# Engineering a nanobody against a SPOR domain-containing protein

The target is a SPOR domain-containing protein from Aurantimonadaceae.

Target sequence: MTRMLALAAAFAAIVTTGATPAQASGCGWYALGGAFQSRNAAYNQAGDLDASVYDLDDSDSPNAGKGFYVVALGPVRRSQANEYRREFRRNGVRSAYVKRMCFYGPRL

Starting nanobody, numbered sequentially along the chain: QVQLVESGGGLVQPGRSLRLSCAASGYSIALRTMAWYRQAPGKQRELVASITSQGETKYADSVKGRFTISRDNGKNTVYLQMNSLKPEDTAVYYCNVNRNRYWGQGTQVTVSS

Predicted structure:
């Protein structure tokens, strides 16, 4: 009985008091398809590329704090990110590149 | 090597249902918009349905209310449930990653008495 009560309490307390995991994106390889100070410009580019928008201020980038939004796909394995970069280049983003980085906020 | 494999097509009578599947390998679909297209003989390929990575769906007017696109990212698979099939739905059906270079072979759907 005591072990069952402790397990039940632990399950209930952990499950019910646990917040949904933060929407931190994560660390890994990303393909980047542009950076914009306008959120709408970032969304337009992301729509053209079938990609996502991230807030660079919520990242480990040395350019965090400068008010940029980035168009990117990730995190994925490096080979998948390189495939995305080639796709971005074929769709007119010749400056597309692959970088290992962390985003701490949600996809916008 | 990236592959998309469509299945579930066949010959059915009008009013019946079919469910198409598109299994992807060598490529994760989780971050990408997936789409079903169809092409009847002598016609241009047309978009039937699409579903974004976040689950938002769009449908051609001719199939709204009858077809449902869905995805299972855990199985790396996209589906097309086709209800109330009509002879006009006869075509080869293809899945695709947002109109990019990854196309499947197609699966034939024939609706005829």

All structures and effects on binding are computed predictions, not measurements.

## The binder's CDR3 and the target helix around Glu87

The first candidate carries Arg101Tyr in the binder's CDR3. With this substitution, the binder is predicted to bind the target more strongly. Arg101 forms a salt bridge with target Glu83 but also lies close to the positive charge of target Arg90. Tyrosine gives up the salt bridge and rests against target Glu87, so relief of repulsion and better packing may explain the gain. Hydrogen bonds also appear from binder Tyr27 to target Glu87 and from binder Ser53 to target Arg107. This candidate becomes the running best.

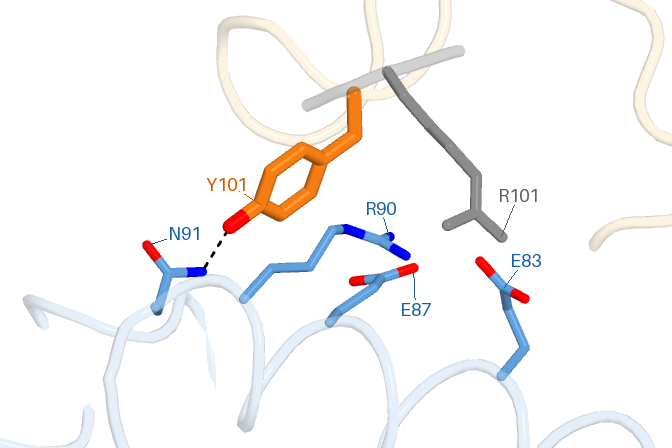
Arg101Tyr, with the old side chain in gray, the new one in orange, and target Glu83, Glu87, Arg90 and Asn91 in blue. Dashes in these pictures mark polar contacts in a single prediction; only those that persist from model to model count as bonds in the text.

## CDR1 and the surface around target Asp50 and Leu73

For Thr33Lys, the prediction is greatly weakened binding relative to the running best. Thr33 hydrogen-bonds to Asp50, in a target loop, through both its backbone and its side chain. With lysine, the binder cannot be placed reliably on the target. A positive charge might seem a good partner for aspartate, but the long side chain probably cannot reproduce threonine's short-range geometry. Thr33 stays.

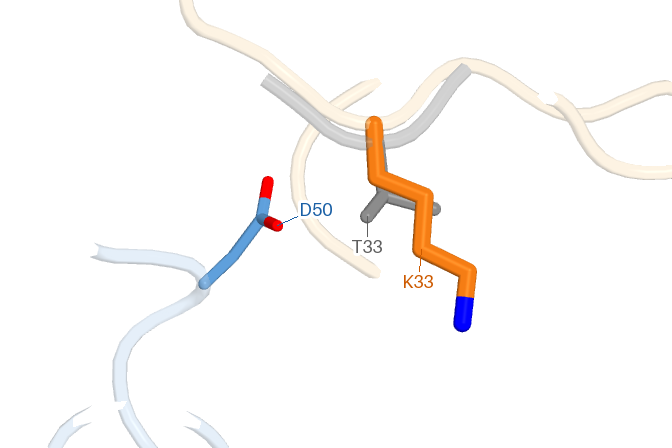
Thr33Lys beside target Asp50.

The next candidate combines Ala30Gln, Arg32Gly and Arg99Lys, and its modelled binding is severely impaired. No dependable complex emerges. In the running best, Ala30 has no steady contact and Arg99 hydrogen-bonds to the backbone of target Asp48. Arg32 does much more: it forms salt bridges with target Asp50 and Glu87, bonds to the Asp50 backbone, and lies against target Leu73 and Tyr84. Its loss is the likeliest cause, although the combination does not isolate it. The set is discarded.

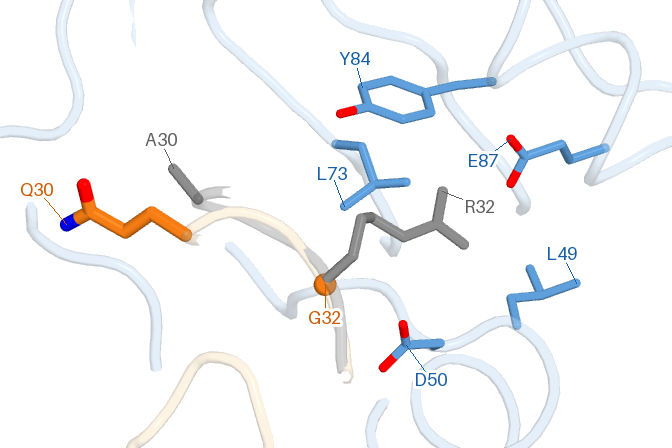
Arg32Gly and Ala30Gln laid onto the earlier pose, with target Leu49, Asp50, Leu73, Tyr84 and Glu87.

For the Leu31Trp variant, predicted affinity falls sharply. Leu31 fits against Leu73, on a target strand, and the adjoining Gly74, whereas the tryptophan variant finds no convincing position. Both side chains are hydrophobic, which suggests that the indole is too large or unsuitably shaped for this spot. Leucine is retained.

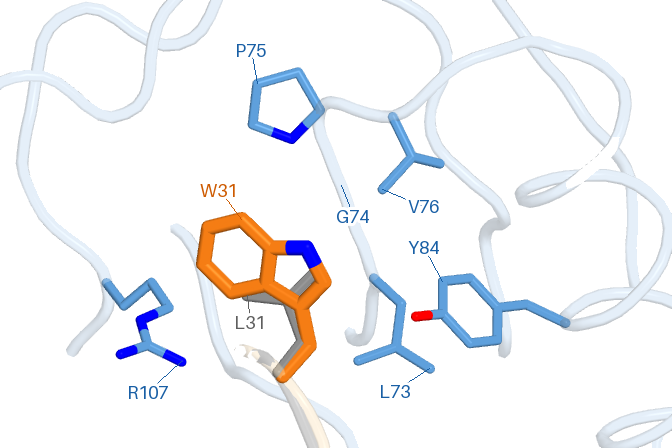
Leu31Trp laid onto the earlier pose, near target Leu73, Gly74, Val76 and Tyr84.

Following Met34Lys, the binder is expected to bind more strongly. Neither residue makes steady contact with the target, so the contacts offer no direct explanation. Nearby, binder Tyr27 gains packing against target Glu87, the backbone of binder Ser28 bonds to target Tyr84, and binder Arg32 bonds to the backbone of target Leu49. The substitution may act indirectly by adjusting how CDR1 sits. Lys34 joins Tyr101 in the running best.

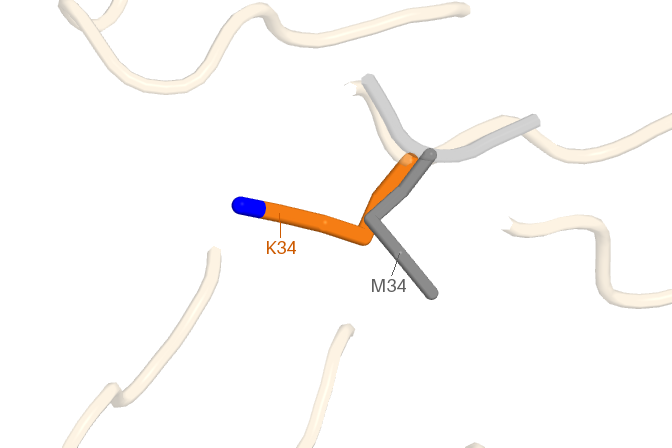
Met34Lys, with no target residue close enough to be drawn.

## The binder loops along the target helices

With Tyr27Pro, Asn98Gly and Arg99Lys together, the modelled association is stronger than in the running best. Tyr27 lies against target Tyr84 and Glu87 and hydrogen-bonds to the latter, while proline meets target Gln80 instead. Gly98 gives up asparagine's hydrogen bond to Glu87 and only grazes target Asp50. Lys99, like the arginine it replaces, bonds to the backbone of target Gly47 and rests on Asp50.

Meanwhile, binder Tyr101 gains a hydrogen bond to the Glu87 backbone, and binder Tyr102 gains packing against that glutamate. Removing two of its partners may let these tyrosines settle around it, but no single substitution can take the credit. All three are carried forward.

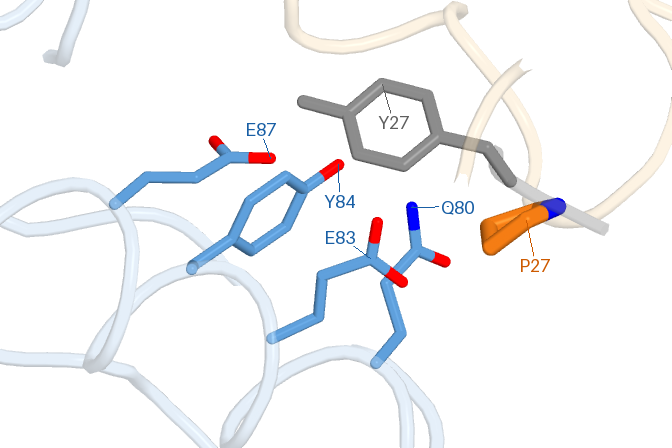
Tyr27Pro with target Gln80, Glu83, Tyr84 and Glu87.

If the binder receives Ser53Gly, Gly98Asn and Lys99Arg, it is predicted to bind less strongly. Glycine removes the hydrogen bond from Ser53, in CDR2, to target Arg107. Asn98 recovers its bond to target Glu87, and Arg99 keeps the bond to target Gly47 but lacks lysine's packing on target Asp50. Binder Tyr101 and Tyr102 lose their hydrogen bonds to Glu87, as does binder Ser28 to target Gln80. Asparagine may compete with the tyrosines, although the three effects cannot be separated. The running best is unchanged.

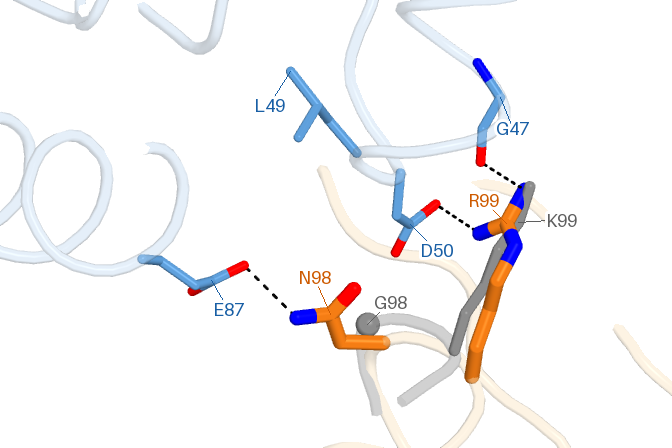
Lys99Arg and Gly98Asn with target Gly47, Leu49, Asp50 and Glu87.

For Tyr101Met, the computed verdict is much weaker binding. Tyrosine both lies against target Glu87 and hydrogen-bonds to its backbone, while methionine merely brushes target Leu49, Glu87 and Asn91. Binder Pro27 gains contact with target Glu83, but the bond from binder Ser53 to target Arg107 disappears. A flexible thioether apparently cannot replace a flat ring tipped with a hydrogen-bond donor, and Tyr101 stays.

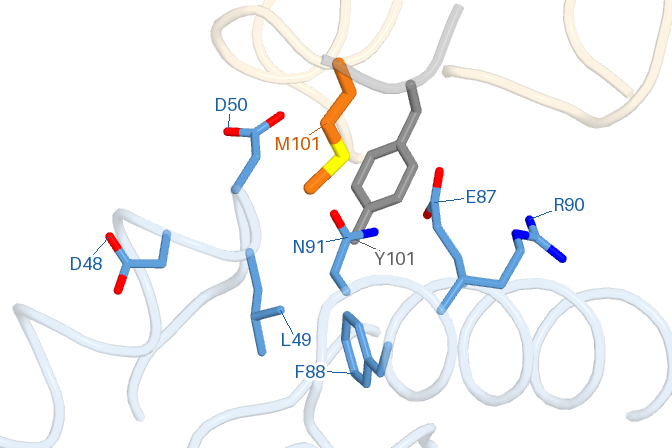
Tyr101Met among target residues including Leu49, Glu87, Phe88 and Asn91.

The prediction for Ser28Ile, in CDR1, is severely impaired binding. Ser28 hydrogen-bonds to target Gln80 through its backbone, which isoleucine could in principle also do, yet the variant has no well-defined placement. The contact alone does not explain this. A bulky, beta-branched residue may disturb the loop's conformation. Serine is kept.

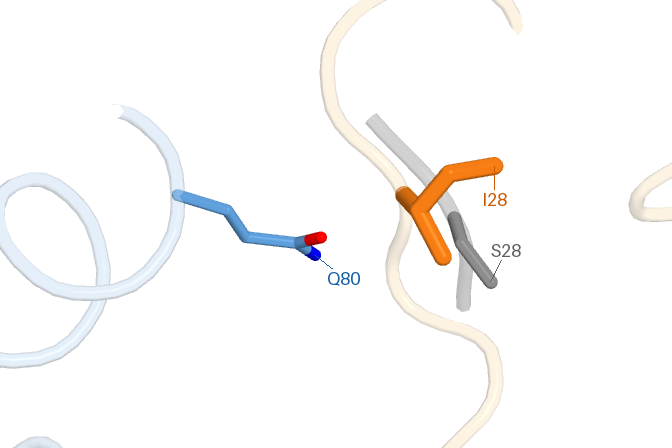
Ser28Ile laid onto the earlier pose, beside target Gln80.

For the Tyr102Phe variant, computed affinity drops far below that of the running best. The ring still lies against target Glu87, but without the hydroxyl its hydrogen bond to that residue is gone. The binder's CDR1 contacts also shift: Pro27 and Ser28 leave target Gln80, the former for target Glu83 and the latter for target Tyr84 and Glu87. Since only the hydroxyl is removed, its bond probably helps hold the wider interface in register. Tyr102 remains.

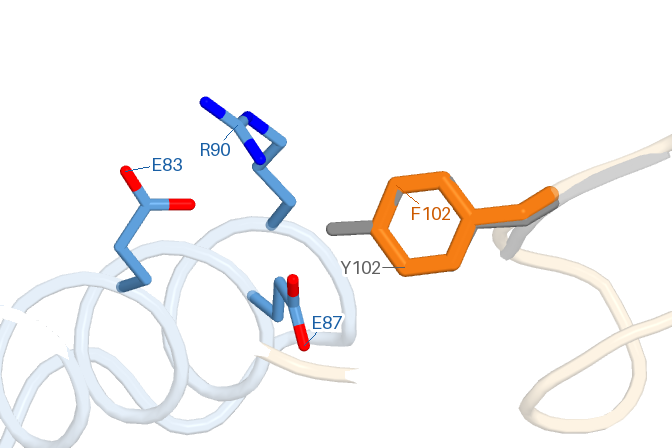
Tyr102Phe with target Glu83, Glu87 and Arg90.

## Around the target's acidic pair, Asp50 and Glu87

Following Thr33Ile, Ser53Arg and Tyr101Phe, the binder is predicted to bind far more weakly. Each substitution removes a hydroxyl that bonds to the target: Thr33 to Asp50, Ser53 to Arg107, and Tyr101 to the Glu87 backbone. No reliable bound arrangement results. Losing these polar links is a plausible cause, though their shares are unknown, and the candidate is set aside.

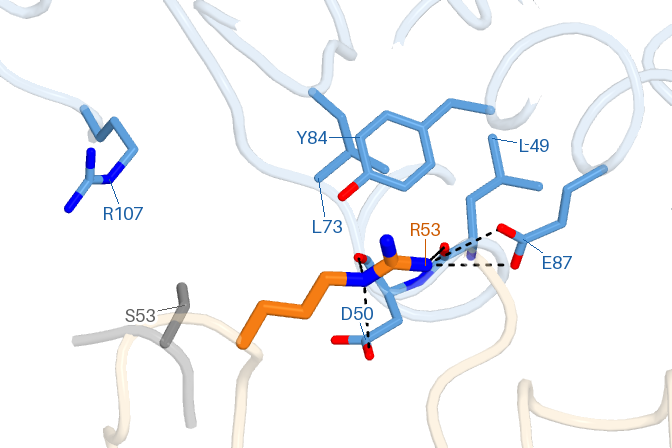
Ser53Arg with target residues including Asp50, Leu73, Glu87 and Arg107.

In the Gly98Lys variant, the modelled interaction is far weaker than in the running best. Gly98 makes only glancing contact with target Asp50, yet lysine leaves the binder without a settled position. Glycine may matter for the room it leaves or for the backbone shapes it permits in CDR3. It is retained.

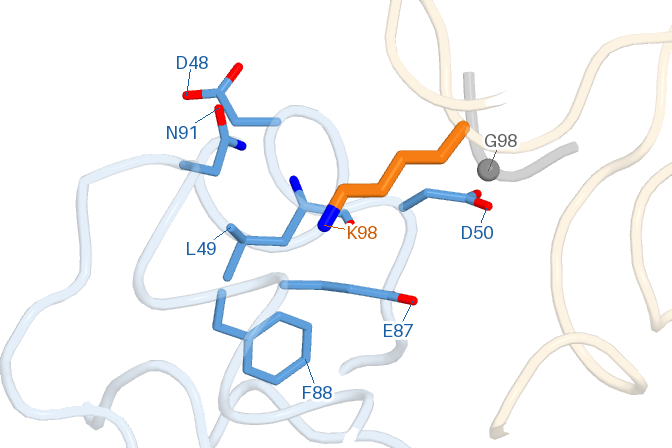
Gly98Lys laid onto the earlier pose, near target Asp48, Leu49, Asp50 and Glu87.

If Ser53Arg, Tyr101Arg and Tyr102Arg are introduced together, the binder is expected to bind much less strongly. It adopts a different orientation, in which Arg53 exchanges serine's bond to target Arg107 for salt bridges with target Asp50 and Glu87. Arg53 also hydrogen-bonds to target Leu49 and Asp50 and lies against Asp50 and target Leu73. Binder positions 101 and 102, however, lose all steady contact. One well-connected arginine apparently cannot compensate for the loss of both tyrosines' hold on Glu87. None of the three is kept.

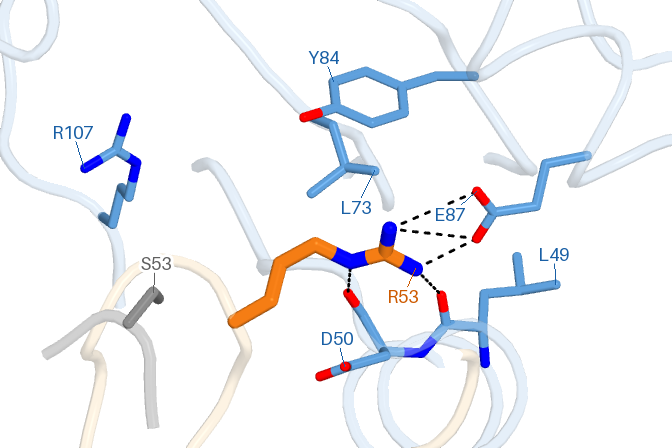
Ser53Arg with target Leu49, Asp50, Leu73, Tyr84, Glu87 and Arg107.

For Tyr101Arg alone, the prediction is greatly weakened binding. Restoring the starting residue removes the ring and hydroxyl that engage target Glu87, and the complex can no longer be modelled with confidence. Renewed repulsion from target Arg90 may contribute, consistent with the first candidate. Tyrosine stays.

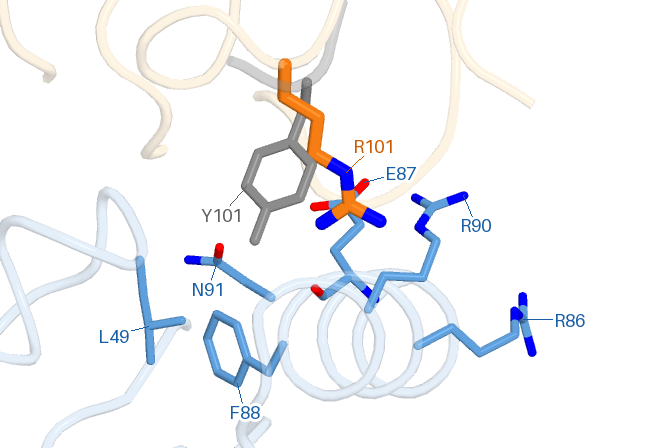
Tyr101Arg laid onto the earlier pose, near target Arg86, Glu87, Arg90 and Asn91.

Modelling Gly98Arg gives severely impaired binding. Glycine's light touch on target Asp50 gives way to an uncertain placement of the whole binder. Together with the lysine result, this suggests that the position cannot accommodate a long, positive side chain despite the acidic target residues nearby. Gly98 remains.

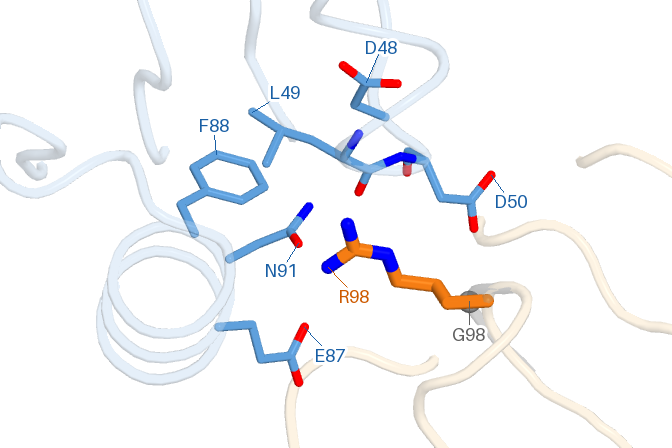
Gly98Arg laid onto the earlier pose, near target Asp48, Asp50, Glu87 and Phe88.

## CDR1 against target Gln80, Asp50 and Leu73

For the Pro27Gln variant, predicted affinity stays about level. Glutamine rests against target Gln80 as proline does, although binder Arg32 loses its hydrogen bond to the backbone of target Leu49. The rigid proline ring therefore seems unnecessary for this contact. With no clear gain, the running best keeps Pro27.

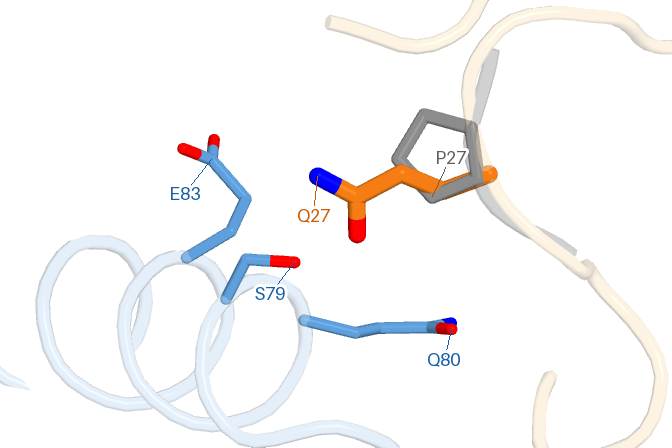
Pro27Gln with target Ser79, Gln80 and Glu83.

Following Thr33Tyr, the binder is expected to bind far more weakly. Threonine's paired hydrogen bonds to target Asp50 are replaced by no trustworthy binding geometry. Tyrosine also has a hydroxyl, but holds it much farther from the backbone. As with lysine, the likely problem is excessive reach, and Thr33 is kept.

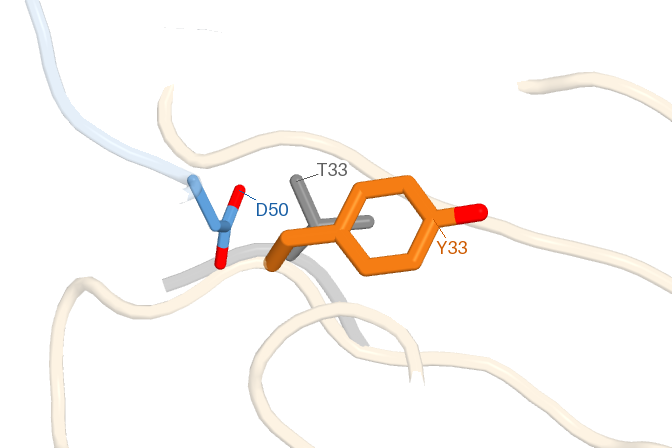
Thr33Tyr laid onto the earlier pose, beside target Asp50.

In the Leu31Lys variant, the computed association is much weaker than in the running best. Leucine covers target Leu73 and Gly74, while lysine yields no dependable complex. Burying a charge on this nonpolar patch is probably costly. Taken with tryptophan, the result suggests that both size and hydrophobicity matter here. Leu31 stays.

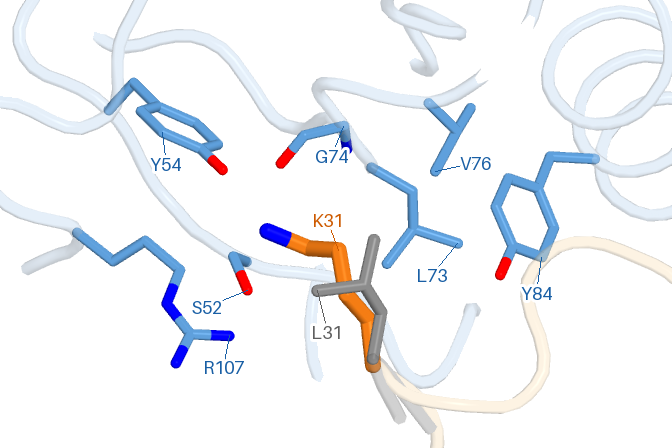
Leu31Lys laid onto the earlier pose, near target Leu73, Gly74, Tyr84 and Arg107.

## The interface as a whole

The best design carries Tyr27Pro, Met34Lys, Asn98Gly, Arg99Lys and Arg101Tyr. It is predicted to bind far better than the starting nanobody, and its interface is modelled with confidence.

Final sequence: QVQLVESGGGLVQPGRSLRLSCAASGPSIALRTKAWYRQAPGKQRELVASITSQGETKYADSVKGRFTISRDNGKNTVYLQMNSLKPEDTAVYYCNVGKNYYWGQGTQVTVSS

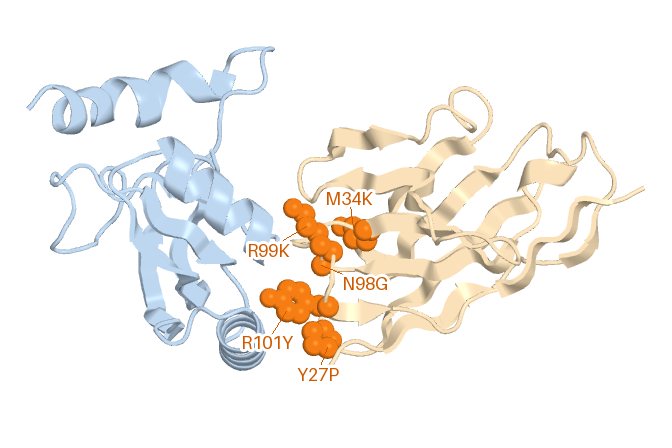
The final complex, with the target in pale blue, the binder in pale orange, and side chains that differ from the start as orange spheres.

The predictions favor a binder that engages target Asp50 and Glu87 with precisely placed polar groups. In the binder's CDR1, this means a medium-sized hydrophobic residue such as Leu31 over target Leu73 and Gly74, Arg32 bridging both acids, and the short, hydroxyl-bearing Thr33 at Asp50. In CDR3, they favor tyrosines at 101 and 102, whose rings lie against Glu87 while their hydroxyls bond to its backbone and side chain.

Around this core, the favored binder has a small serine at 28 and lysine at 34, the latter apparently acting indirectly. Its Gly98, its Lys99 at target Gly47 and its Ser53 at target Arg107 also suit the site, though the evidence for the last two comes only from combined substitutions. Binder position 27 accepts proline or glutamine.

The predictions disfavor bulk or charge at binder position 31, long side chains at 33, isoleucine at 28, and replacement of either Tyr101 or Tyr102. They also disfavor adding positive charge simply because the site is acidic: lysine at 31, 33 or 98 and arginine at 98 or 101 each greatly weaken modelled binding.